# A minibinder against a TrbM/KikA/MpfK family protein

A single phenylalanine stands out at this site, the only aromatic side chain on a mostly helical surface rich in acidic residues. The target is a TrbM/KikA/MpfK family conjugal transfer protein from Arsenophonus, and the binder is a helical minibinder of 94 residues. Every structure and binding outcome here is computed, and nothing is measured.

Target sequence: MRKTFLLLIITLFSGYSVAQNVDTDDPCTVFLCMAGKVRGENPSECAAPVKTFVNILKWKKGHIRWSKTIDARKVFLSGCAEADPVEISKIISKFGRMR

Starting binder: DDRAERRRQRIKLAIRRYFRIQRELEKAEDEDEIESLREIAEELKERFKDSGPQFSDNKRTGKAYRILIRILDSLADRLRRIAKRRKRRRRRRR

Folding the sequences together gives this model.
């Protein structure tokens, strides 16, 4: 039946495509890996979550807008309810402009 | 749904415990306190390993568990090194 087409519209709502990369795109997983990185902990399993963080970029006319990029990275990490704002600030201070 | 919620709660608990250890480390003054924190990190790691579904039908949840286990292992390793530095510093001050 045609009722399944409403599910296709829901999948266009990008937020719930979470199942595609839930472990590496999850804000809490990324936050944990980045907080560890601040402290010199960089296990190989964190390579993909770190890549998720660095791939958060805001562009204007082919240039990275770093103030907006930093804000987007903060907002993403804030998606983890357990992420203390102090820890987010430490991550952003050290890696907010990381490429 | 019910399995996904339990997994999310386990991850959230591990994150809270991880940062509680980090906050207590900031307050710790000697190597004995830091060694106690290392033991707690080791216990948390072992409990998470024992409760983690390695053969879950959701392999993305399995990756999150492996990442958490690795982070906790790295924390325990770092706490051991800090405790050794604090012990050496205390001896020099003595």
């Amino acid at each position: 039946m045609r009722k399944t087409f409403l599910l296709l519209i829901i999948t266009l709502f990008s937020g719930y495509s979470v199942a595609q990369n839930v472990d590496t795109d999850d804000p809490c997983t990324v936050f944990l890996c980045m907080a560890g990185k601040v402290r010199g902990e960089n296990p190989s399993e964190c390579a993909a979550p770190v890549k998720t963080f660095v791939n958060i970029l805001k562009w204007k006319k082919g240039h990275i807008r770093w103030s907006k990029t930093i804000d987007a990275r903060k907002v993403f990490l804030s998606g983890c309810a357990e992420a203390d704002p102090v820890e987010i600030s430490k991550i952003i201070s050290k890696f907010g402009r990381m490429r | 749904d019910d399995r996904a919620e339990r997994r999310r709660q386990r991850i959230k608990l591990a994150i809270r415990r991880y940062f509680r250890i980090q906050r207590e480390l900031e307050k710790a003054e000697d190597e004995d306190e830091i060694e106690s924190l290392r033991e707690i990190a080791e216990e948390l790691k072992e409990r998470f390993k024992d409760s983690g579904p390695q053969f879950s039908d959701n392999k993305r949840t399995g990756k999150a568990y492996r990442i958490l286990i690795r982070i906790l292992d790295s924390l325990a390793d770092r706490l051991r090194r800090i405790a050794k530095r604090r012990k050496r510093r205390r001896r020099r001050r003595r």

Each mutant carries one swap in the binder and is compared with the reference, the best design so far. Target residues are always marked as the target's, and all others belong to the binder.

## Mutant 1: R60->K

Here R60->K, in helix 3, is examined. The starting design has no reliable placement on the target, so the arginine's partners are unknown. Predicted binding is essentially unaffected. The mutant is just as hard to place, and exchanging one long positive side chain for another seems to change little. The reference stays.

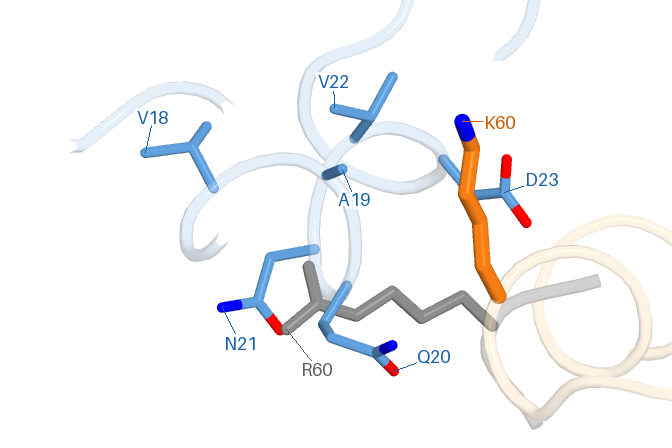
R60->K near target residues V18 to D23, with the old side chain gray, the new one orange and the target's residues blue. These views use one predicted model apiece and draw its polar contacts as dashes; the text counts only contacts that most of the models share.

## Mutant 2: I67->L

This swap moves a side-chain branch in helix 3, where I67 has no contacts that can be trusted. Note on I67->L: predicted binding goes down. The mutant's pose is also uncertain, so contacts cannot explain the drop. I67 is kept.

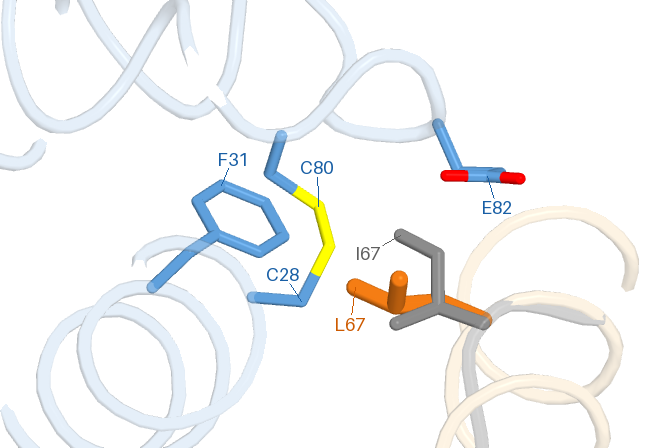
I67->L, with the old binder laid onto the new pose, beside target C28, F31, C80 and E82.

## Mutant 3: F19->L

F19 lies in helix 1, with no partners that can be assigned. After F19->L, the binder is predicted to bind far more tightly.

The complex now has a well-defined pose, with L19 against target F31 and E87. Leucine is still hydrophobic but smaller, and it may fit beside the target's ring where a rigid phenylalanine cannot. This mutant becomes the reference.

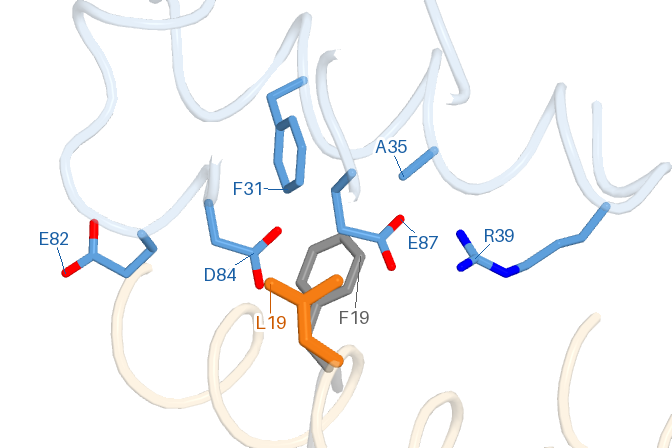
F19->L among target F31, A35, R39, E82, D84 and E87.

## Mutant 4: Y18->E

Y18, in helix 1, rests on target L32 and hydrogen-bonds to target E41. Expected effect on affinity, Y18->E: strongly detrimental.

The binder no longer settles into a dependable pose. Glutamate removes the ring that covers target L32 and would bring negative charge near target E41, and either could be responsible. Y18 stays.

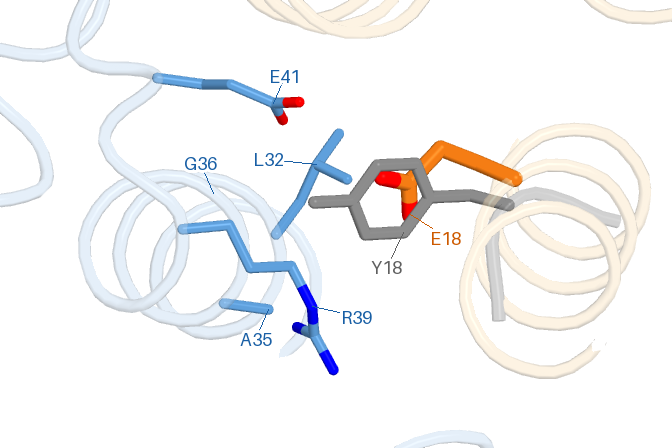
Y18->E, with the mutant laid onto the reference pose, near target L32, A35, G36, R39 and E41.

## Mutant 5: L19->K

L19 contacts target F31 and E87 from helix 1. The binder bearing L19->K is predicted to underperform the reference by a wide margin.

Its placement becomes uncertain. Lysine could in principle pair with target E87, but burying a charge beside target F31 probably costs more than that would repay. Taken with the starting phenylalanine, this suggests a need for a nonpolar side chain of moderate size. L19 is retained.

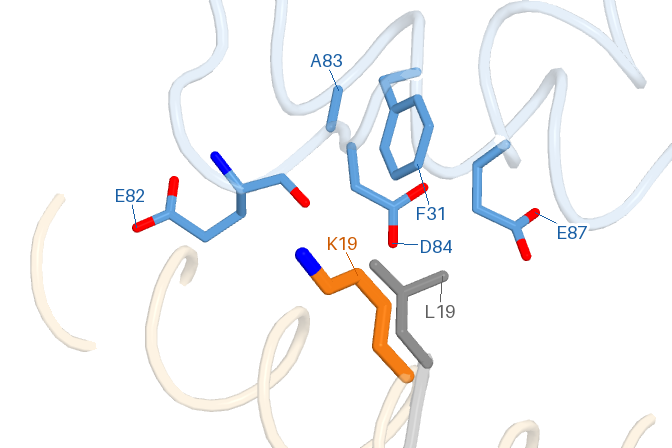
L19->K, with the mutant laid onto the reference pose, near target F31, E82, A83, D84 and E87.

## Mutant 6: S74->L

S74, in helix 3, lies against target E41. Relative to the reference, S74->L is predicted to bind better.

L74 keeps that contact and reaches target P43 as well. The larger side chain plausibly covers the proline ring and the nonpolar stem of the glutamate. Y18 loses its hydrogen bond to target E41, which suggests that the tyrosine's ring matters more than that bond. The reference now carries L19 and L74.

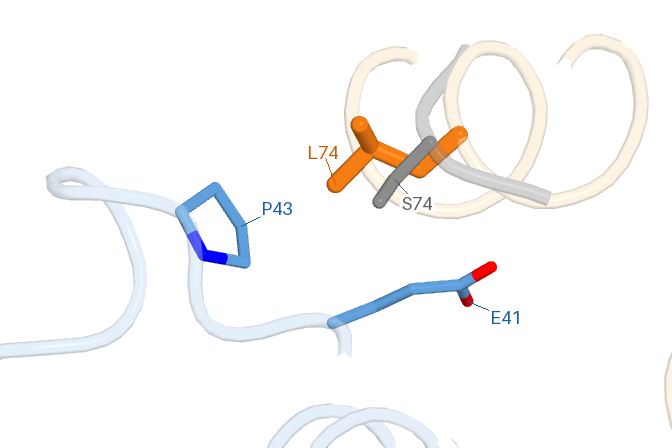
S74->L beside target E41 and P43.

## Mutant 7: I15->H

Here I15->H is examined, at a helix 1 position nestled among target C28, F31, L32 and E82. Predicted binding is greatly diminished, and no trustworthy pose remains. A flat, polar imidazole is probably a poor substitute for isoleucine in this largely hydrophobic patch. I15 is kept.

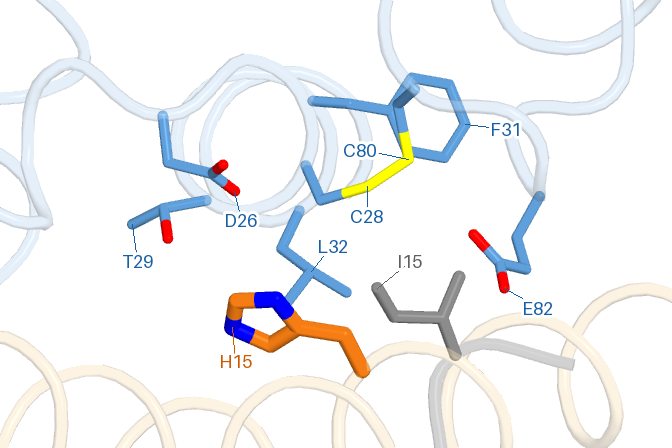
I15->H among target D26, C28, T29, F31, L32, C80 and E82.

## Mutant 8: L75->I

L75, in helix 3, only grazes target E41. Note on L75->I: computed binding goes down sharply.

I75 makes the same glancing contact, so the interface does not explain the loss. Branching next to the backbone might disturb the helix or its packing within the binder. The reference keeps leucine.

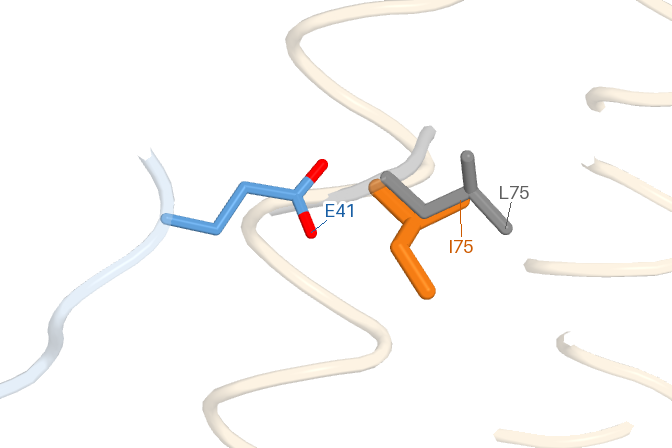
L75->I near target E41.

## Mutant 9: R60->I

In the present reference, R60 of helix 3 leans on target V22. After R60->I, the binder is expected to bind much as before. The shorter isoleucine only brushes that valine, so neither the arginine's reach nor its charge appears to count for much. The swap is not carried forward.

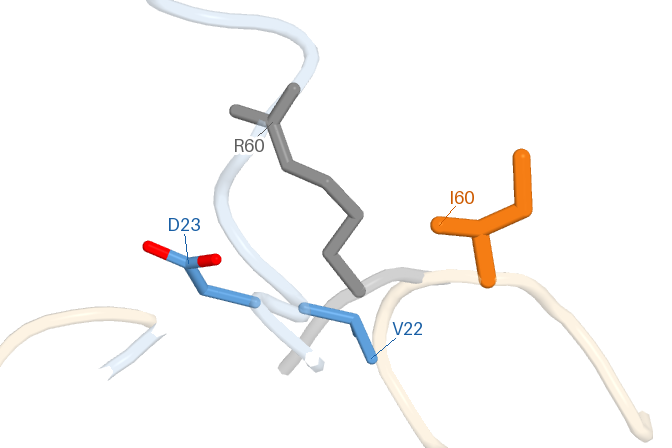
R60->I near target V22 and D23.

## Mutant 10: L74->K

L74 spans target E41 and P43 from helix 3. Predicted effect on affinity, L74->K: detrimental.

K74 still meets target E41, but it forms no salt bridge and loses target P43. New contacts from I67 to target T29 and from I71 to target C46 do not make up the difference. Serine and lysine both miss the proline, so covering it is probably leucine's advantage. L74 stays.

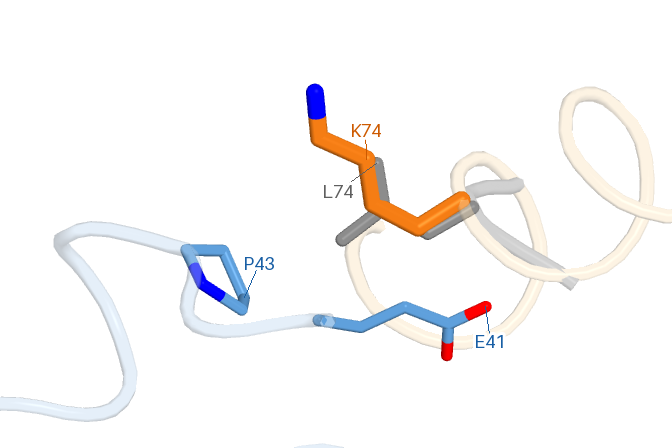
L74->K beside target E41 and P43.

## Mutant 11: R78->D

R78, in helix 3, lies along target R39 and E41, forming a salt bridge to the glutamate while close to the arginine's like charge. In the predictions, the binder bearing R78->D falls far short of the reference.

D78 reverses the arrangement, pairing with target R39 and facing a like charge in target E41. Elsewhere, Q22 loses its hydrogen bond to target R39, and R70 its salt bridge to target E45. The short acid seems to gain its ion pair at the expense of packing and a wider polar network. R78 is retained.

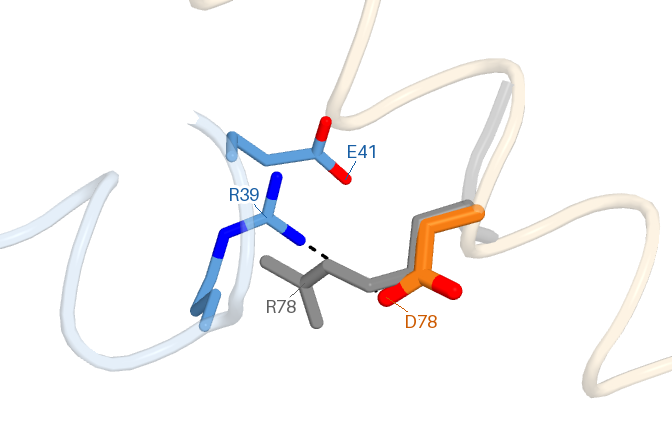
R78->D beside target R39 and E41.

## Mutant 12: I67->V

I67, in helix 3, now sits against target C33 and E45. Relative to the reference, I67->V is expected to bind worse.

V67 keeps those partners and adds target T29, while I71 picks up target C46, so lost partners do not explain the result. Valine may fill the space less well. Leucine also fares worse here, though in an uncertain pose, hinting that isoleucine's particular shape matters. I67 stays.

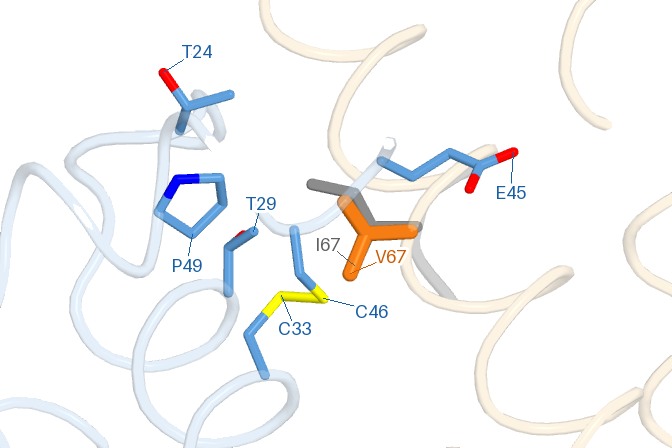
I67->V among target T24, T29, C33, E45, C46 and P49.

## Mutant 13: E26->Q

Here E26->Q is examined, neutralizing a helix 1 residue that forms a salt bridge with target K90. Modelled binding is about unchanged.

Q26 has no lasting contact with the target, while K63 gains a backbone hydrogen bond to target D23. The salt bridge may be worth little, as is common for ion pairs exposed to water, or the new bond may offset its loss. The reference keeps E26.

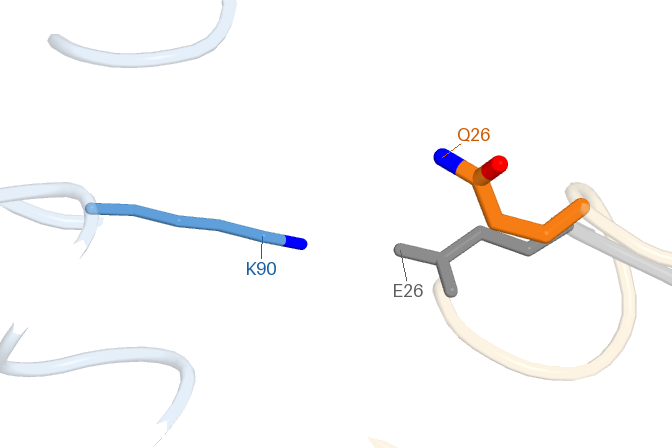
E26->Q near target K90.

## Mutant 14: R60->M

R60 touches target V22 from helix 3. Note on R60->M: predicted binding stays roughly put.

Methionine preserves the valine contact, and T61, K63 and A64 gain backbone hydrogen bonds to target D23, with no evident benefit. Since lysine, isoleucine and methionine each perform like arginine, position 60 looks permissive. The reference is unchanged.

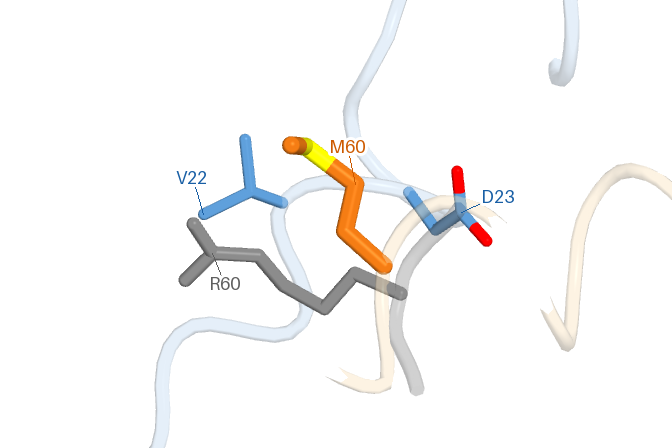
R60->M near target V22 and D23.

## Mutant 15: L75->V

L75, in helix 3, has only a marginal contact with target E41. After L75->V, the binder is predicted to bind more loosely.

V75 actually sits more fully against that glutamate, so the contact does not account for the decline. Valine and isoleucine both branch at the beta carbon, which may be what this position resists, although that leaves isoleucine's larger penalty unexplained. L75 is kept.

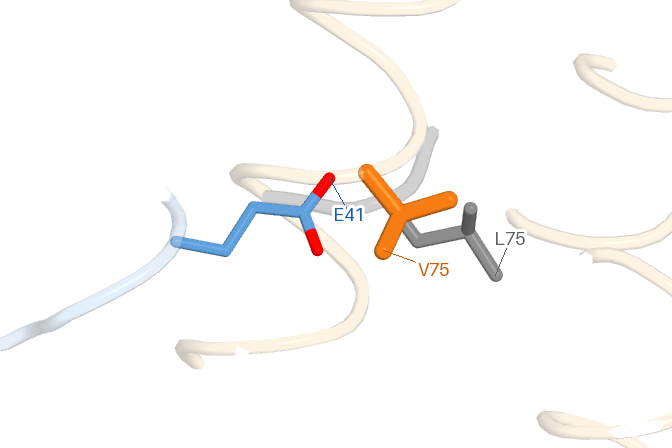
L75->V near target E41.

## Mutant 16: L68->V

L68, in helix 3, rests against target L32. Expected effect on affinity, L68->V: beneficial.

V68 holds the same contact, and K63 and A64 gain backbone hydrogen bonds to target D23. The smaller side chain may let this stretch of helix seat more comfortably. Similar bonds appear with R60->M and bring no gain, so they are unlikely to be the whole reason. V68 joins L19 and L74 in the new reference.

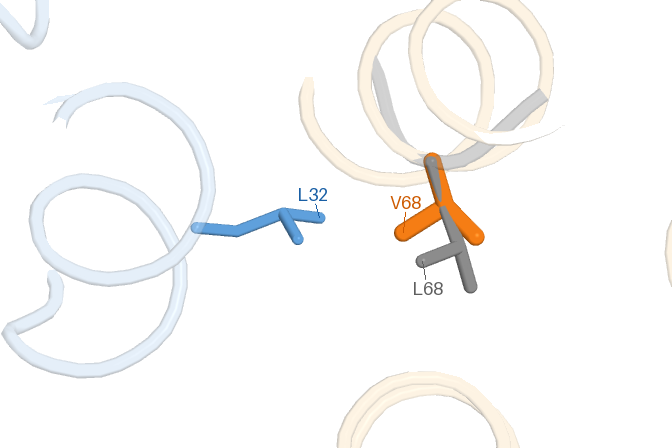
L68->V beside target L32.

## Mutant 17: K63->N

K63, in helix 3, makes a backbone hydrogen bond to target D23 and touches target T24. The binder bearing K63->N is predicted to perform like the reference.

N63 keeps both interactions, which apparently do not need lysine's charge. Elsewhere, R60 gains contact with target Q20 and V68 loses contact with target L32, with no clear net effect. K63 stays.

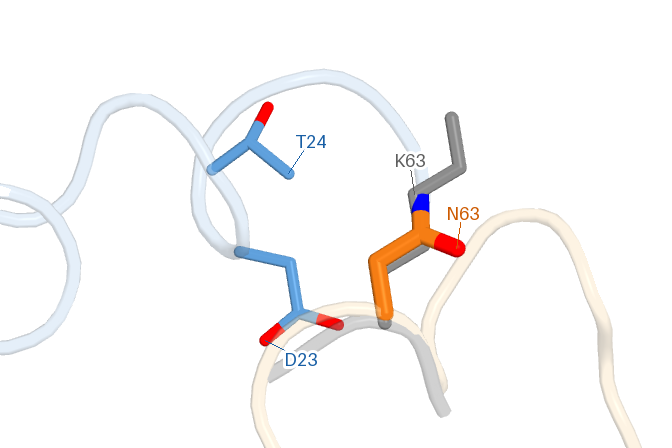
K63->N beside target D23 and T24.

## The resulting design

The best design is mutant 16, which carries F19->L, S74->L and L68->V. It is predicted to bind far better than the starting design, and its interface is modelled with confidence.

Final binder: DDRAERRRQRIKLAIRRYLRIQRELEKAEDEDEIESLREIAEELKERFKDSGPQFSDNKRTGKAYRIVIRILDLLADRLRRIAKRRKRRRRRRR

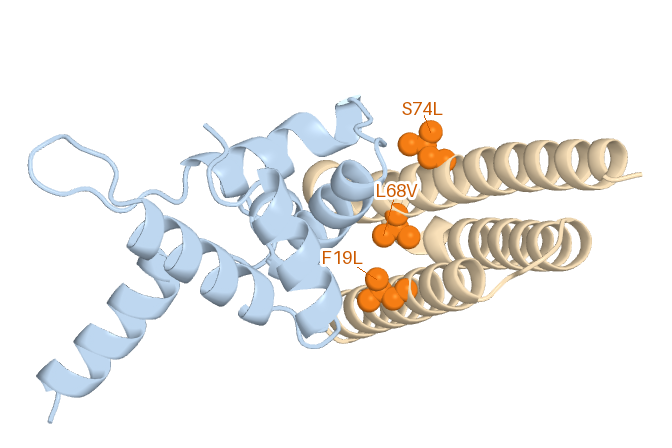
The whole final complex, with the target pale blue, the binder pale orange and the side chains that differ from the start as orange spheres.

## What this target wants

The predictions favor a hydrophobic center over target F31 and L32. Helix 1 covers it with an aliphatic side chain at I15, an aromatic one at Y18 and a medium-sized aliphatic one at L19. Helix 3 extends the surface with isoleucine at 67 against target C33, E45 and P49, a compact valine at 68, and leucine at 74 reaching target P43. I71 also contacts target L32 and P43, but is untested.

Around that center, the modelled interface meets the acidic target mostly with basic residues. Arginine at 78, paired with target E41, is strongly preferred to aspartate. R8, R16 and R23 form salt bridges with target D26, E82 and D84 respectively, though no swap tests their worth. Positions 26, 60 and 63 tolerate the replacements tried.

The predictions argue against histidine at 15, acids at 18 or 78, lysine at 19 or 74, and a return to phenylalanine at 19. They also disfavor some conservative swaps, namely leucine or valine at 67 and beta-branched residues at 75, where leucine is best kept even though it scarcely meets the target.